The target is an RNA polymerase sigma-70 domain-containing protein from Bacillota.

Target sequence: MAGFLSSLAFFIKQLSLLVSYVKNNAFPQPLSPSEEKYYLQRMAEGDLEARNLLIEHNLRLVAHIVKKFENTGEDQEDLISTGTIGLIKAIESFSEGKGTKLATYAARCIENEIFMSLDMHECNRMM

Starting minibinder sequence: QPFSPFSPPFSLLFSLLSSLSPSDRKKFSRIGKKLANGDFDDDDDFDEAISFLSSAYARARRSGSLSRAADAVFRAILRDLRRARRRR

Predicted structure:
Amino acid sequence: MAGFLSSLAFFIKQLSLLVSYVKNNAFPQPLSPSEEKYYLQRMAEGDLEARNLLIEHNLRLVAHIVKKFENTGEDQEDLISTGTIGLIKAIESFSEGKGTKLATYAARCIENEIFMSLDMHECNRMM
Amino acid sequence: QPFSPFSPPFSLLFSLLSSLSPSDRKKFSRIGKKLANGDFDDDDDFDEAISFLSSAYARARRSGSLSRAADAVFRAILRDLRRARRRR
Repeated sequence: MAGFLSSLAFFIKQLSLLVSYVKNNAFPQPLSPSEEKYYLQRMAEGDLEARNLLIEHNLRLVAHIVKKFENTGEDQEDLISTGTIGLIKAIESFSEGKGTKLATYAARCIENEIFMSLDMHECNRMM
Repeated sequence: QPFSPFSPPFSLLFSLLSSLSPSDRKKFSRIGKKLANGDFDDDDDFDEAISFLSSAYARARRSGSLSRAADAVFRAILRDLRRARRRR
């Protein structure tokens, strides 16, 4: 029966821990502007650890945006996982030269990802 | 060290999530519920898990977003699933 169930269960547990982490506001401190700039440069050079650190230190944005959709009747775990996907996409696609701050861009991407998920049912924005 | 990590390492989870299509996310959720309930045991469960994880892994490999640790874990899970499927 074996280790494959333990390995797959590990990913399921990680998602449950992330959801609990976001629900309980157990966020890492936000990066300072200089720290953020440093890790964005490292990520542009291919540093995957910098990418993951940027994602982790912006998880509060997921919690904040998900609250806007709590009245949709959607499962909170689904909202958090979808919002986290939006955050990942935002971090991976962010460009420093456009005059927009990372947090502003990421919040938009998180909202858009959740809206796309909800569009499978209706074509209305949620506020 | 001014940038010490403080949080649990979610790097493997982020690699998986970034590789999932919307339909694969539904499969992942369904498989997770079966694992939690002890209902993950038929050939279709194994085939579904192998299918979506193989697709997620191939996508992650093409995009270059996969750390060495995440690569090893994906490969181990797929190997173990395929081995268990053959034993049935």

All structures and binding outcomes described here came from prediction, and none was measured.

The first design changed Leu53 to Tyr and Ile77 to His, and was predicted to bind about as well as the starting sequence. The model could not place the starting binder with confidence. After the edits, Tyr53 lay against the target's Leu8 and Phe11, while His77 touched Phe11 and hydrogen-bonded to Ser7. These contacts brought no clear advantage, so the start remained the parent sequence.

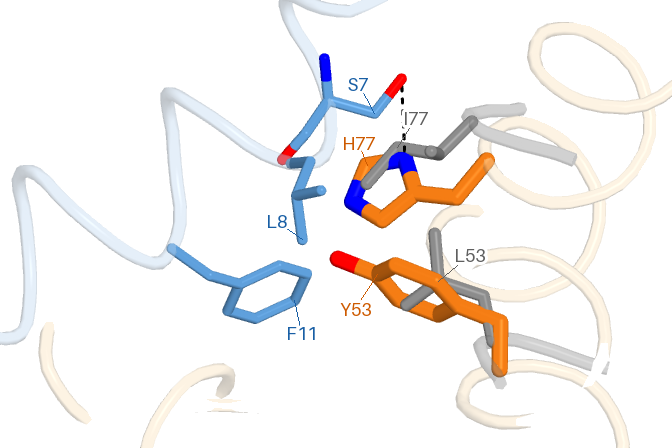
Leu53 to Tyr and Ile77 to His beside the target's Ser7, Leu8 and Phe11, with old side chains in gray, new ones in orange and target residues in blue. Here and below, any dashes link polar atoms that lie close in one sampled model; the text counts only contacts that most of the models share.

Changing Leu17 to Glu in the binder's first helix and Arg25 to Glu in its second made binding less likely, by the model. One edit put a charge in place of a hydrophobic side chain and the other reversed a charge. Neither sequence had a reliable placement, so contacts could not explain the decline. Both edits were dropped.

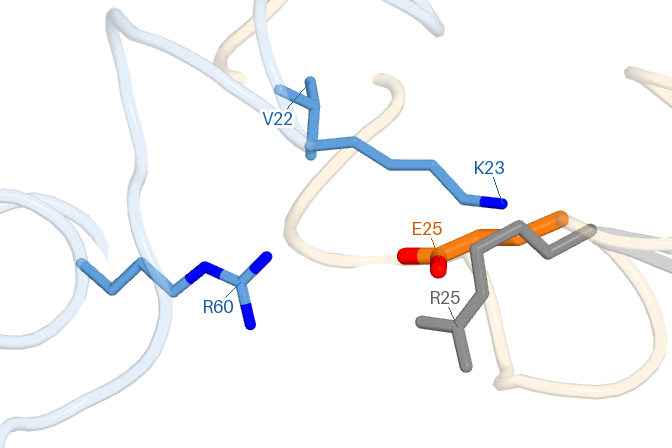
Arg25 to Glu near the target's Val22, Lys23 and Arg60, with the old binder superimposed on the new pose.

A design combining Phe3 to Asp, Phe6 to Tyr and Phe14 to Leu was predicted to bind worse than the parent sequence. It removed aromatic rings from the opening loop and the first helix, which may have cost useful hydrophobic surface. The binding position remained uncertain, however, and the design was set aside with no single edit implicated.

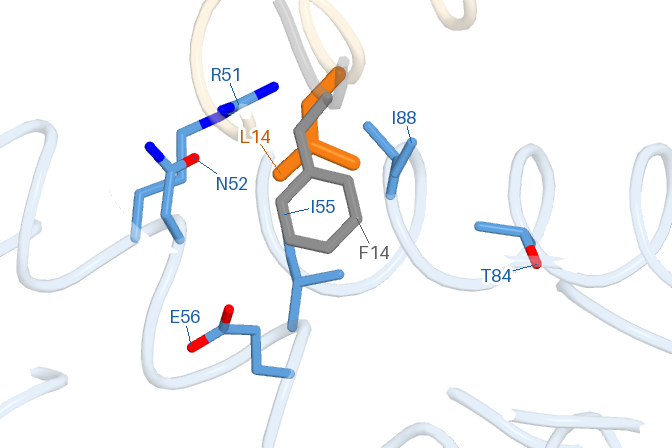
Phe14 to Leu with the target's Arg51, Asn52, Ile55, Glu56, Thr84 and Ile88.

Pro22 to Arg, in the second helix, was predicted to stabilize the complex. The binder now had a defined position, with Arg22 just grazing the target's Glu113, Met116 and Met120. A long, positive side chain plausibly suited the acidic Glu113, and removing proline may have altered the local backbone, though such light contact did not fully explain the gain. This design became the parent sequence.

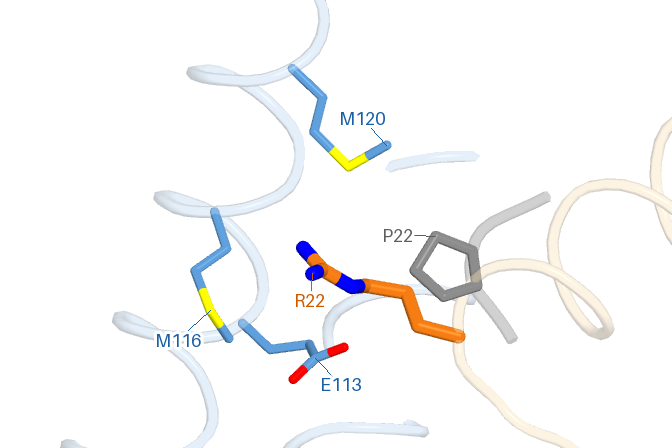
Pro22 to Arg beside the target's Glu113, Met116 and Met120.

With Val73 to Gln in the fourth helix, the binder was predicted to bind worse. Val73 had rested on the target's Phe11, whereas the polar glutamine found no lasting partner. The binder's Phe74 moved onto Phe11, but its Phe28 left the target's Leu8 and its Asp80 lost a hydrogen bond to the backbone of Ser7. In this background valine apparently supplied useful packing, and it was retained.

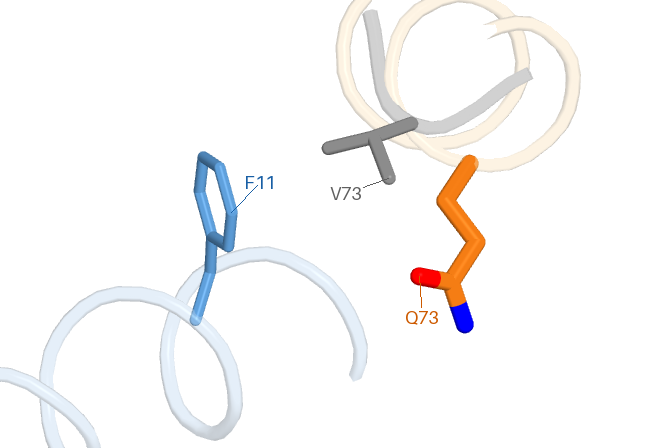
Val73 to Gln next to the target's Phe11.

Phe10 to Arg together with Ile77 to Thr made the binder far less likely to bind, by the model. The binder's loop residue Phe10 had covered the target's Leu17, Leu18 and Tyr21, and Ile77 had sat against Ser7, Leu8 and Phe11. Both edits put polar groups on largely hydrophobic surfaces, and either could have caused the accompanying loss of a dependable pose. Neither was kept.

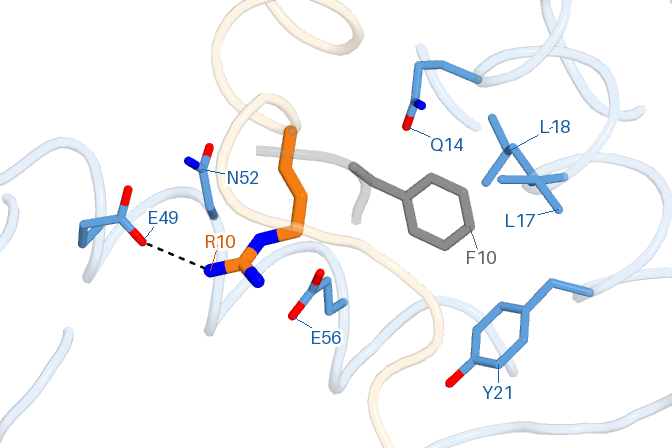
Phe10 to Arg among the target's Gln14, Leu17, Leu18, Tyr21, Glu49, Asn52 and Glu56.

Leu13 to Phe, made alone in the first helix, was predicted to destabilize the complex greatly. Leucine had nestled against the target's Gln14, Leu15 and Leu18, and with phenylalanine the model no longer settled on a placement. Since both residues are hydrophobic, the site probably favored leucine for its size and branched shape. Leu13 stayed.

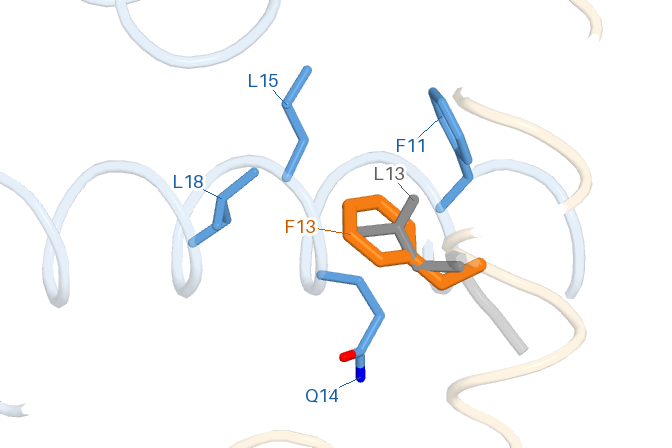
Leu13 to Phe beside the target's Phe11, Gln14, Leu15 and Leu18.

The next design carried Pro9 to Phe, Phe14 to Tyr and Ala84 to Val, and was predicted to bind far worse. In the parent sequence, Pro9 brushed the target's Gln14, Phe14 sat among Asn52, Ile55, Glu56 and Ile88, and Ala84 touched Phe4. Each edit added bulk at a contact, so crowding was a possible cause, but the new pose was too uncertain to show it. The design was discarded.

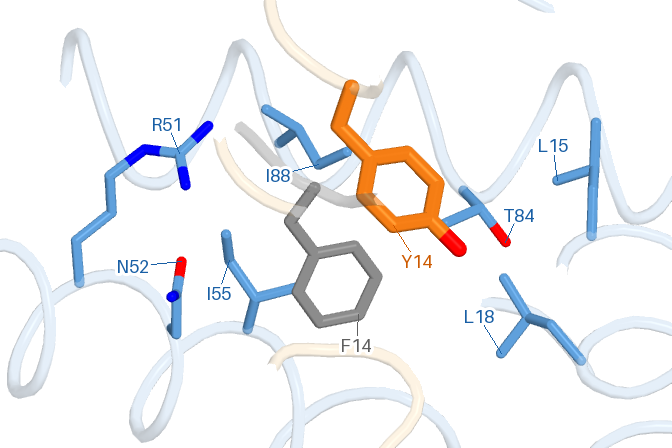
Phe14 to Tyr with the target's Leu15, Leu18, Arg51, Asn52, Ile55, Thr84 and Ile88.

Under Phe6 to Val, Leu13 to Tyr and Phe14 to His, predicted binding became much worse. Phe6 had made no consistent contact, so suspicion fell on the other positions. Tyrosine again put a ring where leucine had fitted, and histidine offered a smaller, more polar ring to the pocket lined by the target's Ile55 and Ile88. No reliable pose emerged, and the parent sequence stood.

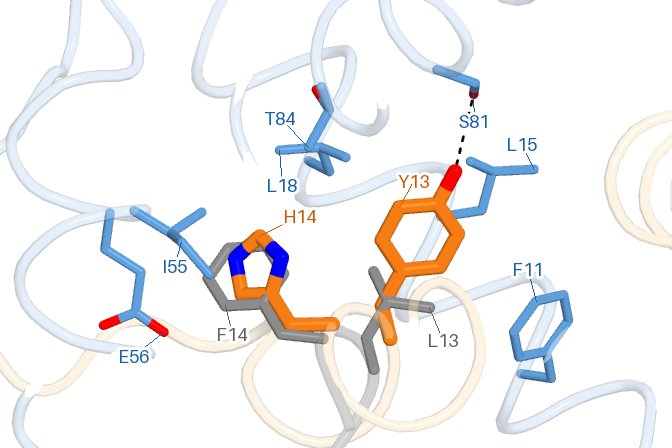
Leu13 to Tyr and Phe14 to His near the target's Phe11, Leu15, Leu18, Ile55, Glu56 and Thr84.

Leu35 to Val and Ala36 to Arg, neighbors in the second helix, made the binder more likely to bind, by the model. Val35 preserved leucine's contacts with the target's Leu8 and Ala9. Where alanine had reached nothing consistently, Arg36 lay along the target's Ile12 and formed a salt bridge with Glu77. Arginine's hydrocarbon stem and charged tip suited that mixed surface and may have driven the gain, although the edits were not separated. The binder's Val73 also came off the target's Phe11. Both edits entered the parent sequence.

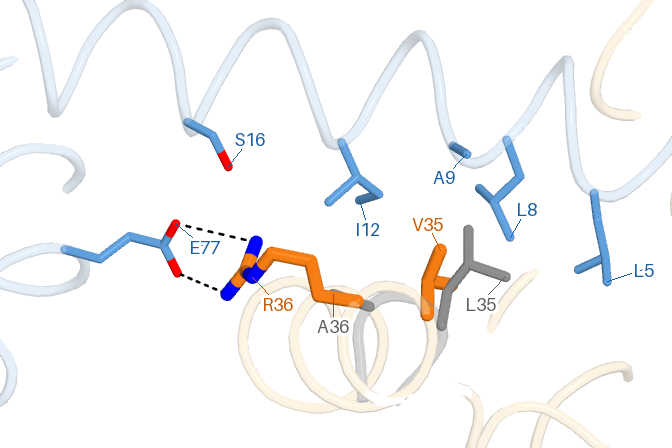
Leu35 to Val and Ala36 to Arg beside the target's Leu8, Ala9, Ile12 and Glu77.

Pairing Leu17 to Pro with Lys26 to Met was predicted to destabilize the complex severely. Leu17 had leaned on the target's Thr84 and Ile85, and Lys26 on His121; afterward the binder could not be placed with confidence. Proline cannot donate a backbone hydrogen bond and may have distorted the first helix, though a contribution from Met26 could not be excluded. The pair was rejected.

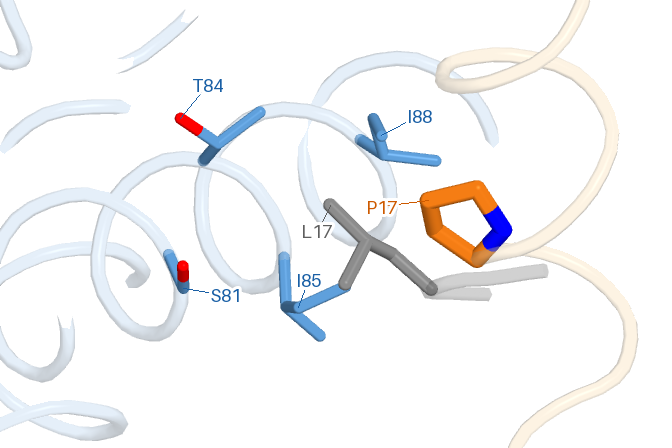
Leu17 to Pro near the target's Ser81, Thr84, Ile85 and Ile88.

A design with Gln1 to Ser, Ile31 to Val and Val73 to Gln was predicted to bind better, and it replaced the parent sequence. The local contacts explained little: position 1 remained free, Val31 only skimmed the target's Leu8, and Gln73 skimmed its Phe10. Elsewhere, the binder's Lys33 gained a salt bridge with the target's Asp78. Gln73 had been unfavorable earlier, but by now Val73 had no contact with Phe11 to lose, which may be why the edit was tolerated.

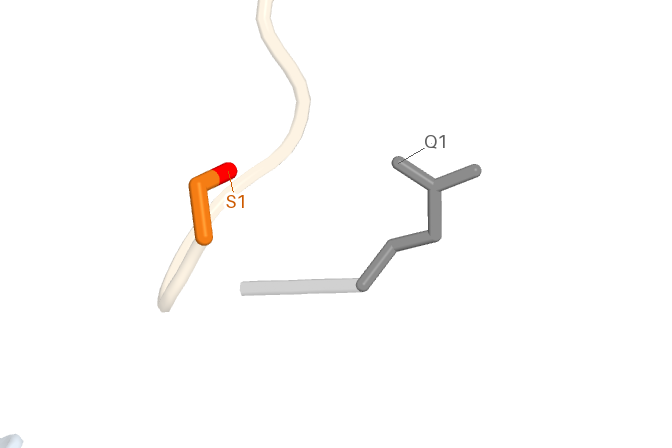
Gln1 to Ser, with the old binder superimposed on the new pose and no target residue near enough to draw.

Combining Leu13 to Phe with Phe14 to Leu left the binder much less likely to bind, by the model. Phe13 still touched the target's Gln14, Leu15 and Leu18, but the backbone hydrogen bond to Gln14 was gone. Phe14 had spanned the target's Asn52, Ile55, Glu56, Thr84 and Ile88, while Leu14 reached only Ile55, suggesting an underfilled pocket. New contacts from the binder's opening loop did not compensate, and the edits were dropped.

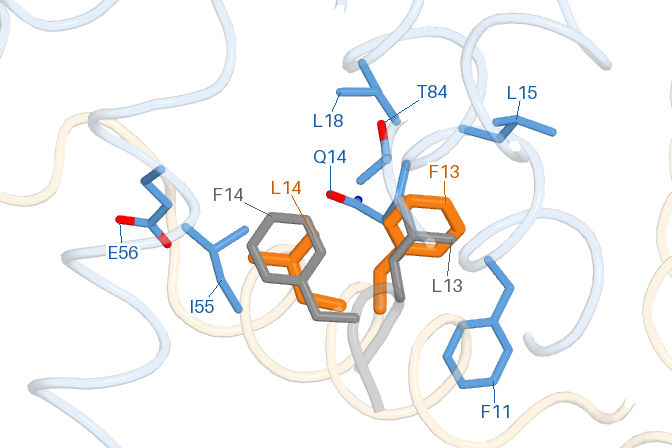
Leu13 to Phe and Phe14 to Leu with the target's Gln14, Leu15, Leu18, Ile55, Glu56 and Thr84.

Phe10 to Arg, Leu13 to Phe and Asp80 to Glu together gave far worse predicted binding. Arg10 formed salt bridges with the target's Glu49 and Glu56 but gave up the ring's packing on Leu17 and Leu18. Phe13 again lacked the backbone hydrogen bond to Gln14, while Glu80 stayed against the target's Phe4. Because Phe13 had been damaging alone, the cost of Arg10 was unclear, but its salt bridges did not rescue the design, which was abandoned.

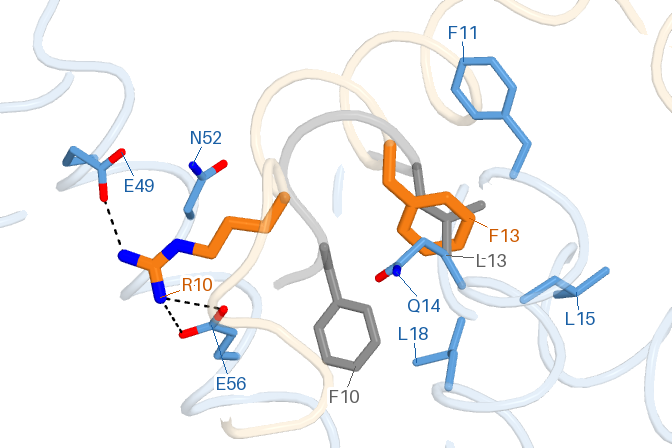
Phe10 to Arg and Leu13 to Phe near the target's Gln14, Leu15, Leu18, Glu49, Asn52 and Glu56.

Arg22 to Gly with Lys33 to Arg was predicted to destabilize the complex. Arg22 had formed a salt bridge with the target's Glu113 and rested on Met116, despite the like charge of Lys89 nearby. Glycine lost those contacts and is also a poor helix former. Arg33 preserved the salt bridge to Asp78, so position 22 was the likelier cause. The parent sequence was unchanged.

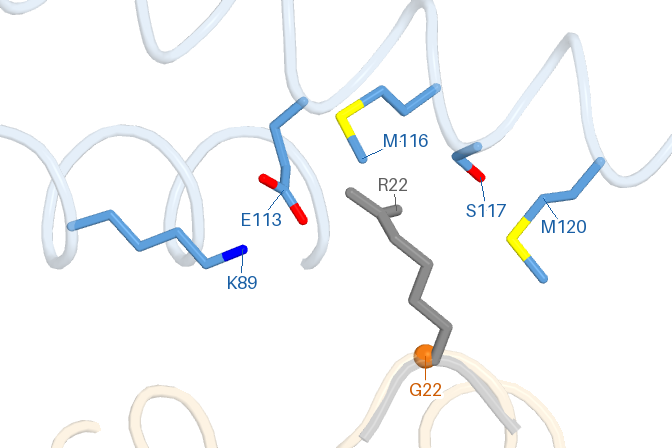
Arg22 to Gly beside the target's Lys89, Glu113, Met116, Ser117 and Met120.

After Leu13 to Arg, Phe14 to Met and Arg36 to Ser, the binder was predicted to bind far worse. Arg13 hydrogen-bonded to the target's Gln14 but left Leu15, Met14 no longer reached Glu56, Thr84 or Ile88, and Ser36 lost both Ile12 and Glu77. The whole binder shifted, pulling its Phe10 off the target's Leu17 and Leu18 and breaking the salt bridge from Arg22 to Glu113. With so much disturbed, no edit could be singled out, and none was kept.

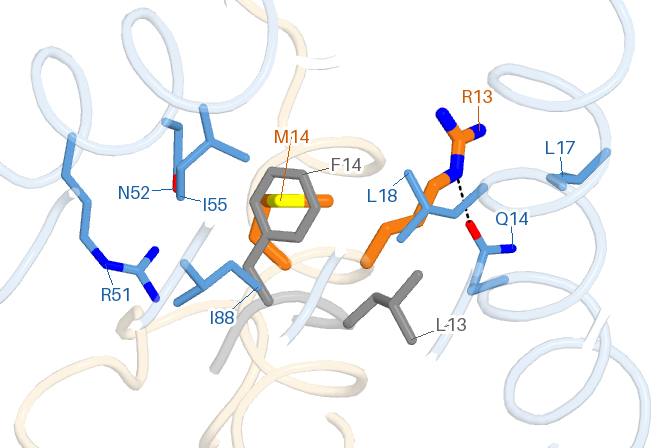
Leu13 to Arg and Phe14 to Met among the target's Gln14, Leu17, Leu18, Asn52, Ile55 and Ile88.

Phe14 to Trp with Gly32 to Met left predicted binding essentially unchanged. Trp14 occupied much the same pocket, losing the target's Ile88 but reaching Leu18 and Leu59 and hydrogen-bonding to Glu56. Met32 lay on the target's Phe11 and Ile12, where glycine had hardly made contact. Meanwhile the binder's Leu13 lost Leu15 and its backbone hydrogen bond to Gln14, so gains and losses may have canceled. The parent sequence was retained.

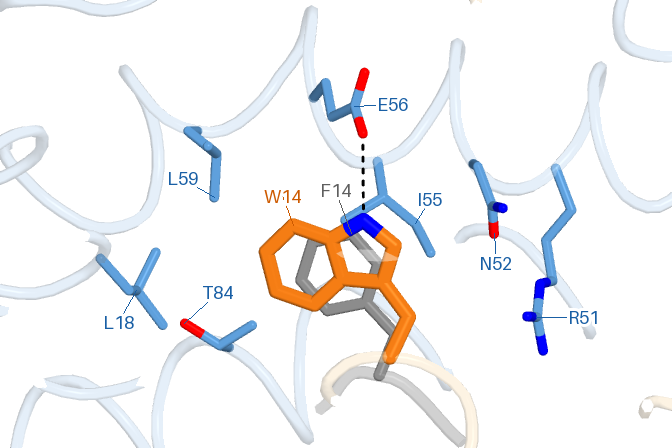
Phe14 to Trp with the target's Leu18, Asn52, Ile55, Glu56, Leu59 and Thr84.

Pro2 to Tyr, Phe28 to Tyr and Ala84 to Val made binding less likely, by the model. Position 2 traded a glancing contact with the target's Glu35 for one with Tyr39, Tyr28 added Ile12 to its contact with Leu15, and Val84 stayed on Phe4. These contacts did not account for the decline, although elsewhere the binder's Phe40 left Phe4 and its Phe10 left Glu56. The edits were not adopted.

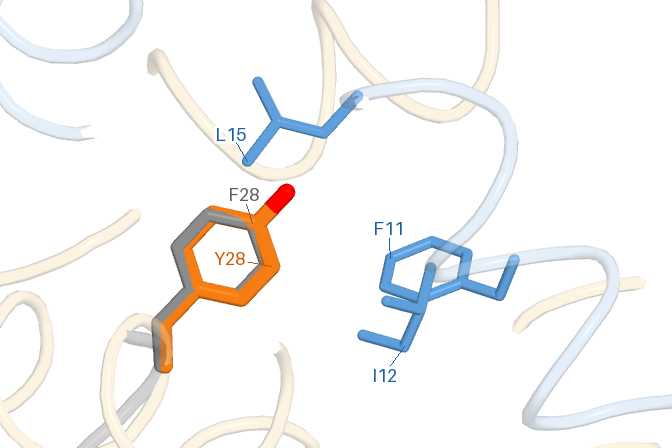
Phe28 to Tyr beside the target's Phe11, Ile12 and Leu15.

The best design overall carried Gln1 to Ser, Pro22 to Arg, Ile31 to Val, Leu35 to Val, Ala36 to Arg and Val73 to Gln. It was predicted to bind far better than the start, with a confidently modelled interface.

Final sequence: SPFSPFSPPFSLLFSLLSSLSRSDRKKFSRVGKKVRNGDFDDDDDFDEAISFLSSAYARARRSGSLSRAADAQFRAILRDLRRARRRR

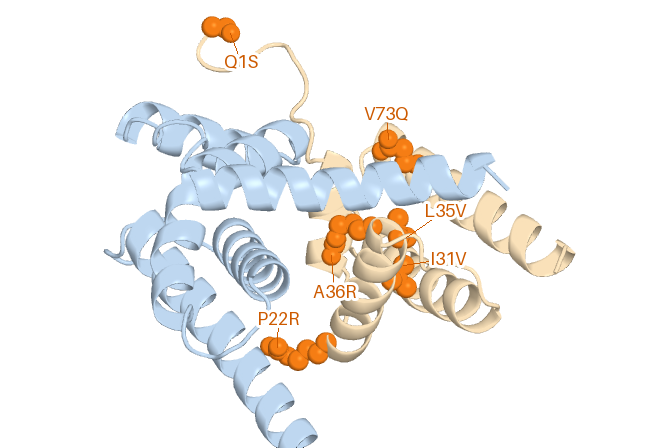
The whole final complex, with the target in pale blue, the binder in pale orange and side chains that differ from the start as orange spheres.

The predictions favored a binder that covered the hydrophobic face of the target's N-terminal helix. Binder Phe40, Phe46, Leu81 and Ala84 gathered around the target's Phe4, Val35 covered Leu8, Ala9 and Ile12, and Leu12, Leu16 and Leu53 met Phe11. Further along, the model preferred leucine at binder position 13, against Gln14, Leu15 and Leu18, and a large hydrophobic ring at 14, in the pocket around Ile55 and Thr84. Phenylalanine served there, and tryptophan was tolerated alongside Met32. Hydrophobic side chains at 10 and 17 flanked this pair, though their importance was inferred only from combined edits.

Around that core, the predictions favored positive side chains facing the target's acidic residues: Arg22 and Arg25 toward Glu113, Lys33 toward Asp78, and Arg36 toward Glu77. The clearest thing to avoid was phenylalanine at 13. Designs with smaller or more polar residues at 14, arginine at 10, proline or glutamate at 17, or glycine at 22 were also predicted to bind worse, always in company with other edits. New polar contacts did not make up for disturbed hydrophobic packing in these models.